User: The target is the NAD/NADP transhydrogenase alpha subunit, or possibly one domain of it.

Target sequence: MPAVNFKLRWPDGQEMSGYSPSTIIYEHLCAGSSYALEDFILRAENALNAASERVKDVKGFYCSSAMDTLSALRYHARGFEGGQVQILDMQTAHAGQVNSGWSSF

Starting nanobody, numbered sequentially along the chain: QVQLQESGGGLVQPGGSLRLSCIASGRIDDNYAFGWFRQVPGKERTFVSGIKWFVGRTYYVNSVKGRFTISRDRAKNTVYLQMNSLKPEDTAVYYCAAAAFGENPEYWGQGTQVTVSS

The predicted pose of the binder on its target:
């Protein structure tokens, strides 16, 4: 199942990376686009929850990395009253390599 | 770009304890995870324990649950592995590793030897 790594810039210029276990996130965010802070968080919540539900439907359990990404986004967003969040990059990646215990983590 | 350096290995008797440290140089993104791997000569590296850098979610393989505790201190850019109730089977070179979520380890330390022997 292809995943998406994305990179963003907070209103203060700090950069952060995130992980979606599904390409559904492309329906919610566009590389190069900027979003108002509250709009970004709504889009990210919808995208990561949808991606997590897709993983559950396919594999029978929720993706902890999607939930951990969303938690980090929410935490950082609380540090701002507003401003723009820019999506710097989005790249599709293939899941899974050899280290089986690591890949479950 | 991240560089990792382990320390804290050594020789200890069965039942003893050691605390490994892994210091990272450079900025660590919130979507990164760290892990400890170990390697016995002639075998491939095997995963031992992991921690999500920002949120602190942990994972342990069954053979170390209840004996090992992984933790991190974000202010010090450091990950720890507290190893208690050590057994001869825990003898290995221990490596710290890091990767973005969903990826195989990208960065590795040089390793620290742990020897559990009478």
């Amino acid at each position: 199942m292809p995943a998406v790594n994305f990179k963003l810039r907070w209103p203060d210029g700090q950069e952060m990376s995130g992980y979606s276990p599904s390409t559904i996130i492309y329906e919610h965010l566009c590389a190069g686009s900027s979003y108002a802070l509250e709009d970004f968080i709504l889009r990210a919540e919808n995208a990561l929850n949808a991606a997590s539900e897709r993983v559950k439907d396919v594999k029978g359990f929720y993706c902890s990395s999607a939930m951990d990404t969303l938690s980090a986004l929410r935490y950082h967003a609380r540090g701002f009253e507003g401003g723009q969040v820019q999506i710097l990059d989005m790249q599709t990646a293939h899941a899974g390599q050899v280290n089986s215990g690591w890949s479950s983590f | 770009q991240v560089q990792l350096q382990e320390s804290g290995g050594g020789l200890v008797q069965p039942g003893g304890s050691l605390r490994l440290s892994c210091i990272a140089s450079g900025r660590i993104d919130d979507n990164y995870a760290f892990g400890w791997f170990r390697q016995v000569p002639g075998k491939e590296r095997t995963f031992v324990s992991g921690i999500k850098w920002f949120v602190g979610r942990t994972y342990y393989v069954n053979s170390v649950k209840g004996r090992f505790t992984i933790s991190r201190d974000r202010a010090k850019n450091t990950v720890y592995l507290q190893m208690n109730s050590l057994k001869p089977e825990d003898t290995a070179v221990y490596y710290c590793a890091a990767a973005a979520f969903g990826e195989n380890p990208e960065y590795w330390g040089q390793g620290t030897q742990v020897t559990v022997s009478s």

Every structure and binding outcome here is a prediction from a modeled interface, not a measurement.

What happens with R27→Y and N31→Y in the nanobody's CDR1, plus A99→S in CDR3?

Expert: The predicted effect is strongly negative. In the parent sequence, N31 rests against target S17, while R27 and A99 only graze target E15 and W102. The variant has no reliable placement on the target. A tyrosine may be too bulky beside S17, but any of the three swaps could be responsible.

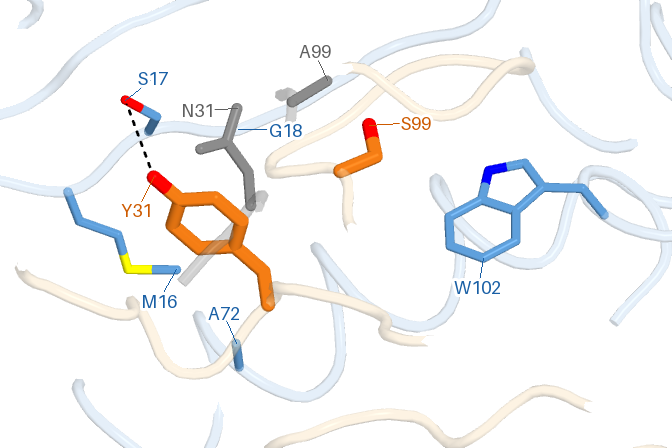
N31→Y and A99→S near target M16, S17 and W102, with old side chains gray, new ones orange and target residues blue. In every panel, a dashed line is a polar contact in that particular model; the text goes by what most predictions agree on, which may be fewer bonds.

User: What about V55→I and R57→Y in CDR2, with F101→Y in CDR3?

Expert: This design also has a strongly negative predicted effect. All three original residues meet target D68, with R57 forming a salt bridge and F101 also touching target Y19 and S65. No dependable pose emerges afterward. Tyrosine cannot replace arginine's charge, which may be part of the cost.

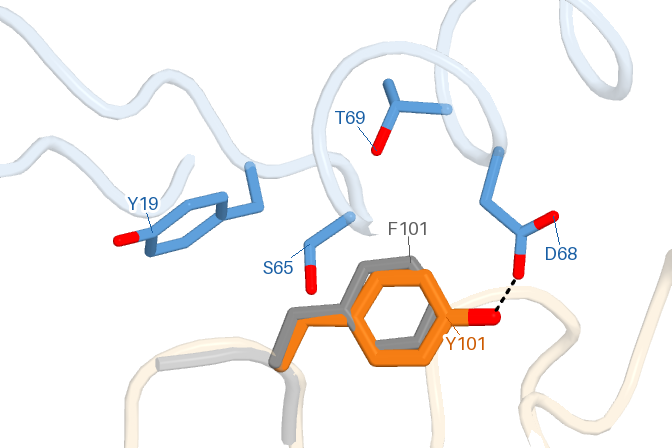
F101→Y beside target Y19, S65, D68 and T69.

User: And Y59→V in CDR2 with E103→I in CDR3?

Expert: The prediction is negative. V59 still touches target F105, as the tyrosine does. I103 keeps the backbone hydrogen bond to target W102 and adds contact with target N5. However, framework F47 loses target F105, and the binder's N104 loses target Q97. The smaller valine may leave F105 less well enclosed.

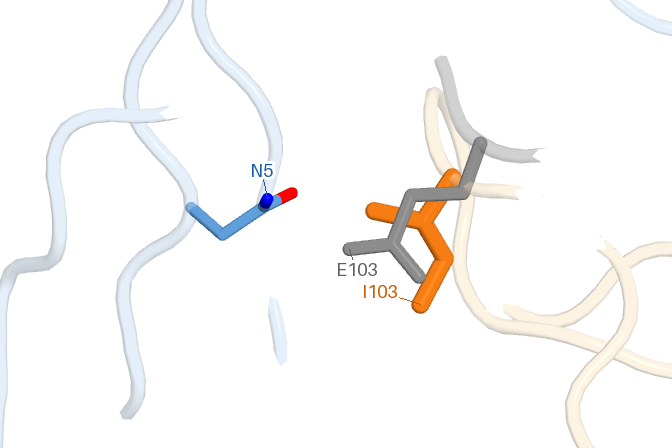
E103→I next to target N5.

User: How do R27→K in CDR1 and G102→S in CDR3 fare?

Expert: Their predicted effect is strongly negative. R27 only brushes target E15, and G102 brushes target Y19 and G96. Neither replacement holds a lasting contact, and the binder's N104 leaves target Q97. Such small changes in contact explain little, though glycine may allow a loop shape that serine resists.

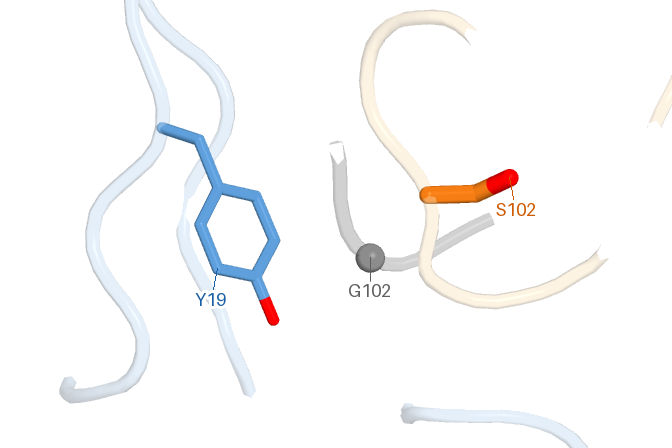
G102→S near target Y19.

User: Suppose CDR2 takes K52→R and V55→I, and CDR3 takes A99→F.

Expert: The result is a strongly negative prediction. K52 hydrogen-bonds to target S64 and S65, pairs with the charge of target D68 and lies against target F105. V55 also touches D68, and A99 sits at the edge of target W102. The variant finds no convincing pose. Charge is preserved, but every swap adds bulk, so crowding is plausible.

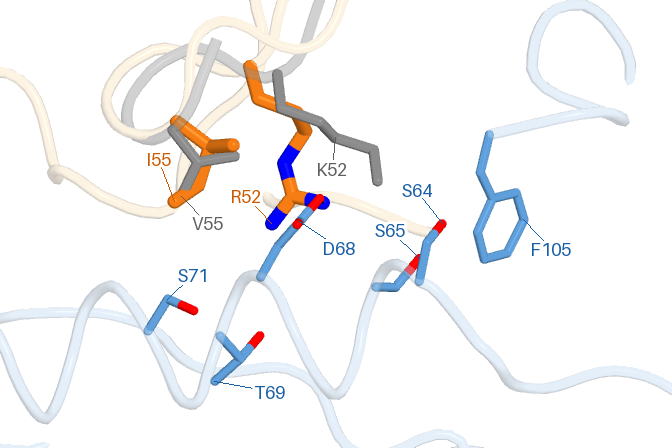
K52→R and V55→I among target S64, S65, D68, S71 and F105.

User: What comes of A33→P in CDR1 and T58→M in CDR2?

Expert: The predicted effect is negative by a wide margin. P33 extends alanine's contact with target F105 to target W102, while M58 loses threonine's faint touch on F105. The whole binder shifts: its K52 loses the hydrogen bond to target S64, and its F101 leaves target Y19 and S65. Proline's rigid backbone may contribute to that movement.

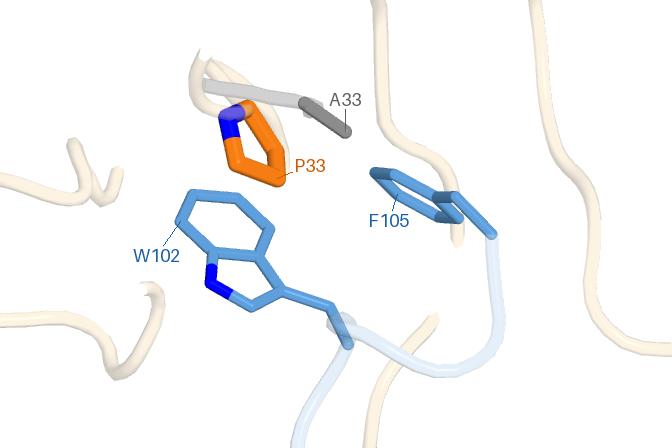
A33→P beside target W102 and F105.

User: How about N31→A and F34→M in CDR1, with R57→K in CDR2?

Expert: Together they have a strongly negative predicted effect. The swaps trim the residue facing target S17, remove a ring at the fringe of target W102 and F105, and alter the salt-bridge partner of target D68. No trustworthy complex results. Keeping a positive charge at position 57 is not enough in this combination.

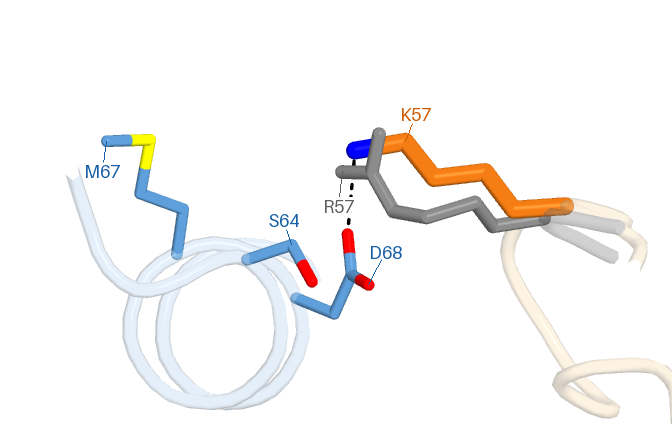
R57→K near target S64, M67 and D68.

User: What do D29→E in CDR1 and F101→V in CDR3 do?

Expert: The predicted effect is neutral, so the parent sequence stays. The longer E29 keeps aspartate's hydrogen bond to target S17, adds one to its backbone, touches target M16 and forms a salt bridge with target K7. V101 retains target S65 but gives up Y19 and D68. The binder's N31 gains hydrogen bonds to target T69 and the S17 backbone, while its K52 loses target S64. Gains and losses may roughly cancel.

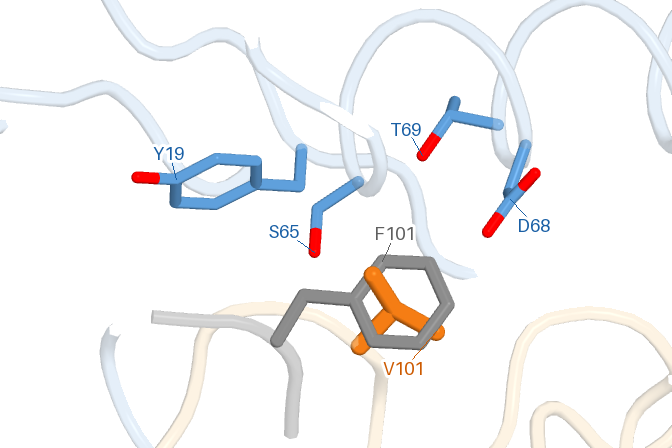
F101→V beside target Y19, S65, D68 and T69.

User: And R57→Y in CDR2, with F101→L and E103→F in CDR3?

Expert: Here the prediction is strongly negative. Y57 lies against target F105, giving up arginine's contact with target S64 and its salt bridge to D68. L101 keeps only D68, and the binder's K52 loses its hydrogen bond to target S65. F103 adds packing against target N5 and Y19, which apparently cannot make up for the weakened polar network.

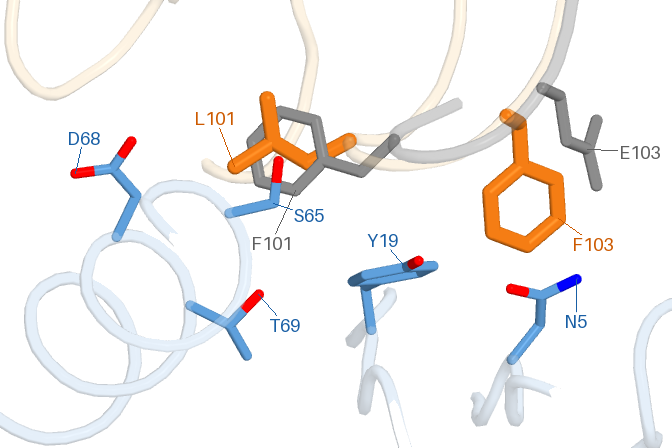
F101→L and E103→F near target N5, Y19, S65 and D68.

User: What if D30→T in CDR1 joins F54→N and Y59→Q in CDR2?

Expert: That gives a strongly negative predicted effect. In the parent sequence, D30 hydrogen-bonds to target H76, F54 covers target A72 and Y75, and Y59 leans on target F105. The variant's position is uncertain. Trading both rings for polar amides probably sacrifices useful hydrophobic packing.

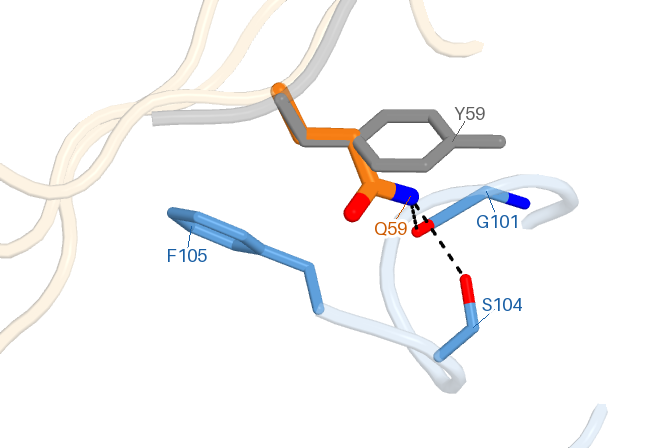
Y59→Q near target G101, S104 and F105.

User: How do I51→Y and V55→N in CDR2 work with A99→V in CDR3?

Expert: Their predicted effect is heavily negative. V55 rests on target D68, whereas I51 and A99 scarcely reach target F105 and W102. With no reliable pose for the variant, contacts cannot identify the cause. Enlarging those two marginal residues might disturb the nanobody's own packing.

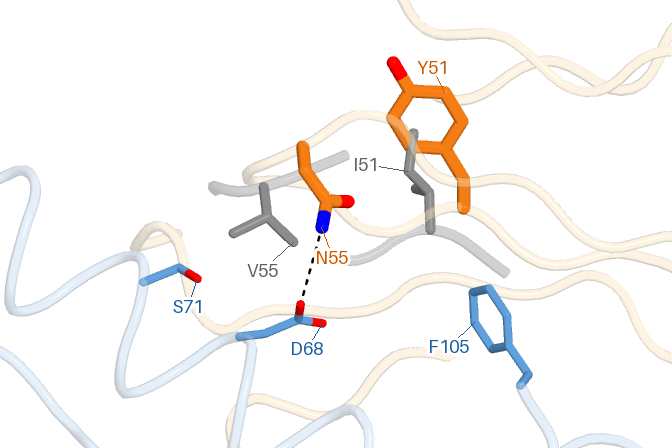
V55→N and I51→Y near target D68, S71 and F105.

User: What about G50→L in CDR2 and P105→K in CDR3?

Expert: Again, the prediction is strongly negative. The binder's G50 lies just beside target F105, and its P105 sits against target W102. The variant does not settle into a credible pose. Leucine may fill space the target's ring needs, while lysine replaces a compact nonpolar surface with a flexible, charged chain.

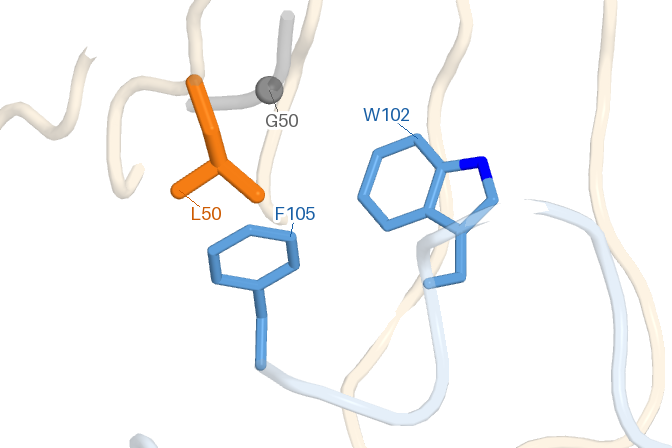
G50→L beside target W102 and F105.

User: And D30→P and F34→Y in CDR1, with R57→N in CDR2?

Expert: The predicted effect is negative. P30 loses aspartate's hydrogen bond to target H76 but nestles against both H76 and M16. Y34 stays as peripheral as the phenylalanine. N57 hydrogen-bonds to target D68 in place of the salt bridge and no longer touches target S64. That loss may outweigh the added CDR1 contact.

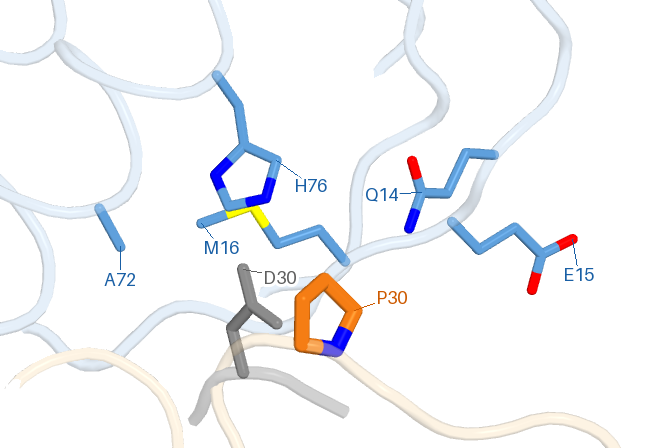
D30→P near target M16, A72 and H76.

User: What happens with D30→L in CDR1 and F101→V in CDR3?

Expert: The predicted effect is positive, and this design becomes the parent sequence. L30 trades the hydrogen bond to target H76 for packing against H76 and M16, whose nonpolar side chain suits leucine. V101 again keeps only target S65. The binder's N31 gains hydrogen bonds to target T69 and the S17 backbone, although its K52 and N104 lose target S64 and Q97. Since F101→V is neutral alongside D29→E, leucine is a plausible source of the gain, but it is never tested alone.

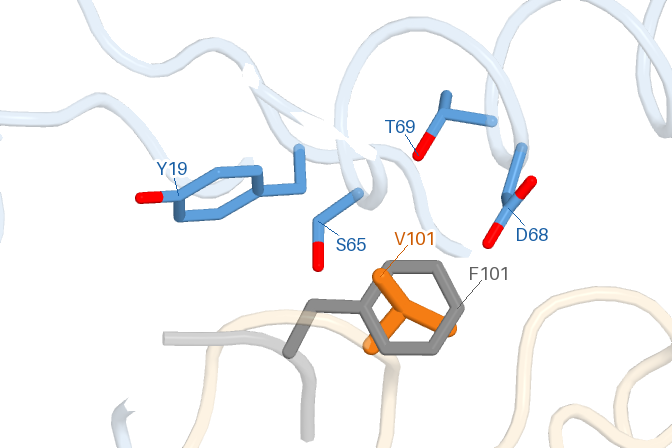
F101→V among target Y19, S65, D68 and T69.

User: From there, what do F34→M in CDR1 and P105→K in CDR3 do?

Expert: They bring a strongly negative predicted effect. The binder's F34 only skirts target W102 and F105, while its P105 contacts W102 directly. No dependable pose remains. Each swap also appears in an earlier design with a negative prediction, so the blame cannot be divided.

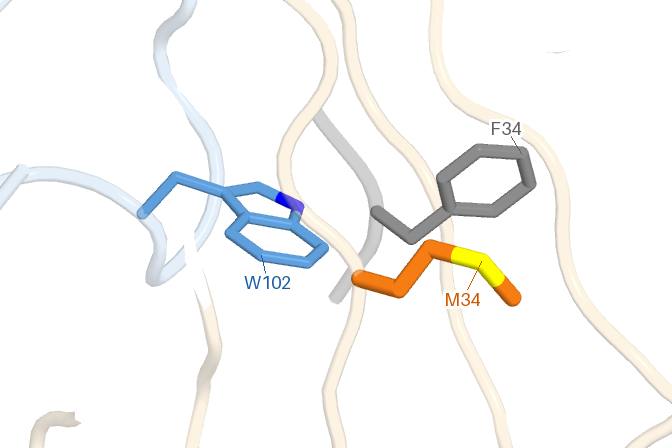
F34→M near target W102.

User: How about K52→E in CDR2 with V101→A in CDR3?

Expert: The prediction for this pair is strongly negative. K52 forms a salt bridge with target D68 and a hydrogen bond to target S65, which V101 also touches. The variant cannot be placed with confidence. Glutamate would probably repel D68, and alanine offers less surface to S65.

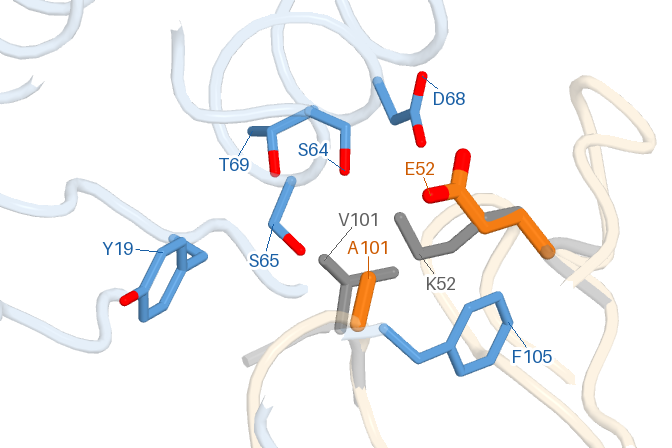
K52→E and V101→A, laid onto the parent sequence's pose, near target S64, S65, D68 and F105.

User: What about K52→H in CDR2, with A100→N and E103→T in CDR3?

Expert: This has a positive predicted effect, and all three swaps carry forward into the parent sequence. H52 simply rests against target D68, giving up lysine's salt bridge, its hydrogen bond to target S65 and its contact with target F105. N100 hydrogen-bonds to target S17, which alanine hardly reaches. T103 loses target N5 but keeps the backbone bond to target W102. The binder's V55 moves from target D68 to S71 and A72, and its F54 trades target S71 for H76. The new hydrogen bond and repacked CDR2 may both help, but no swap is isolated.

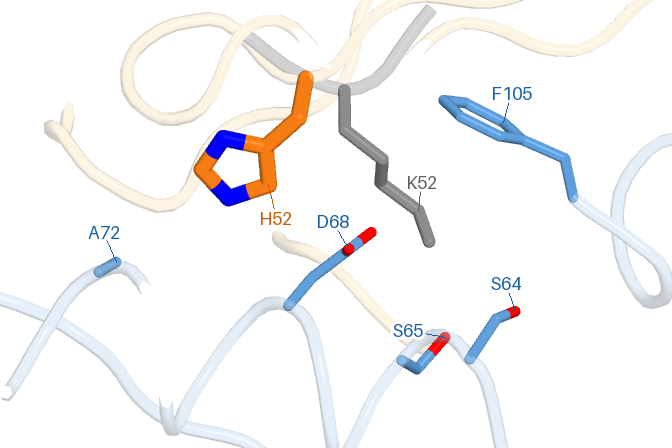
K52→H near target S64, S65, D68, A72 and F105.

User: And F34→S in CDR1 with F54→W in CDR2?

Expert: The predicted effect is strongly negative. W54 retains target A72 and Y75 but loses H76, and the binder's N104 loses a hydrogen bond to the backbone of target V98. S34 remains marginal to target W102 and F105. These changes seem modest for the outcome; removing F34's ring may also weaken the nanobody's core.

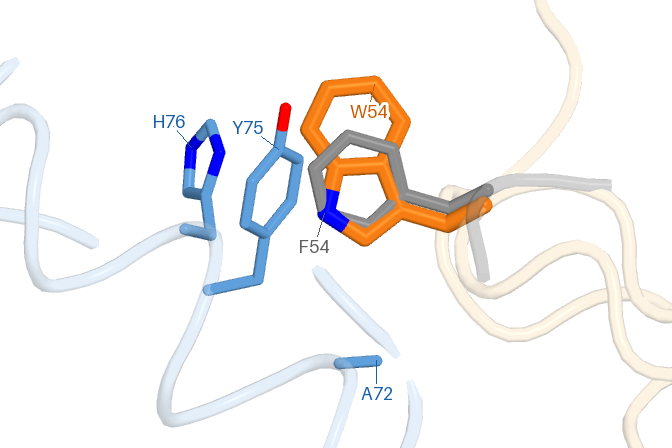
F54→W beside target A72, Y75 and H76.

User: Which design is best overall, and what does this target want?

Expert: The best carries D30→L, K52→H, A100→N, F101→V and E103→T. Its predicted binding is far better than the start's, with a confidently modeled interface.

Final sequence: QVQLQESGGGLVQPGGSLRLSCIASGRIDLNYAFGWFRQVPGKERTFVSGIHWFVGRTYYVNSVKGRFTISRDRAKNTVYLQMNSLKPEDTAVYYCAAANVGTNPEYWGQGTQVTVSS

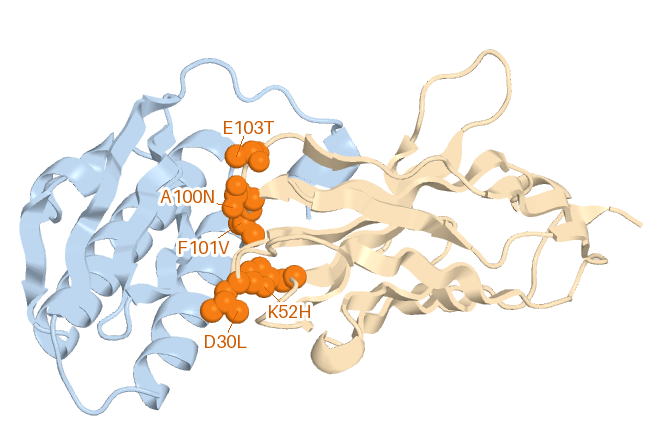
The final complex, with the target pale blue, the binder pale orange and side chains changed from the start shown as orange spheres.

The predictions favor surrounding target W102 and F105 with the binder's aromatic F37, F47 and Y59 and compact A33 and P105. Position 103 bonds to W102 through its backbone, and larger hydrophobic side chains there appear only in designs with negative predictions.

At target S17, they favor hydrogen-bonding side chains, supplied by the binder's D29, N31 and N100. Nonpolar residues suit the neighboring surfaces: L30 against target M16 and H76, F54 and V55 around target A72, and V101 at target S65. Target D68 is best met by arginine at binder position 57, while position 52 can do without a salt bridge when it carries histidine.

The predictions argue against a negative charge facing target D68, extra bulk at binder positions 50 and 99, and replacing the binder's F34, F54, R57, G102 or P105. Because every design combines swaps, these preferences are inferences from combinations.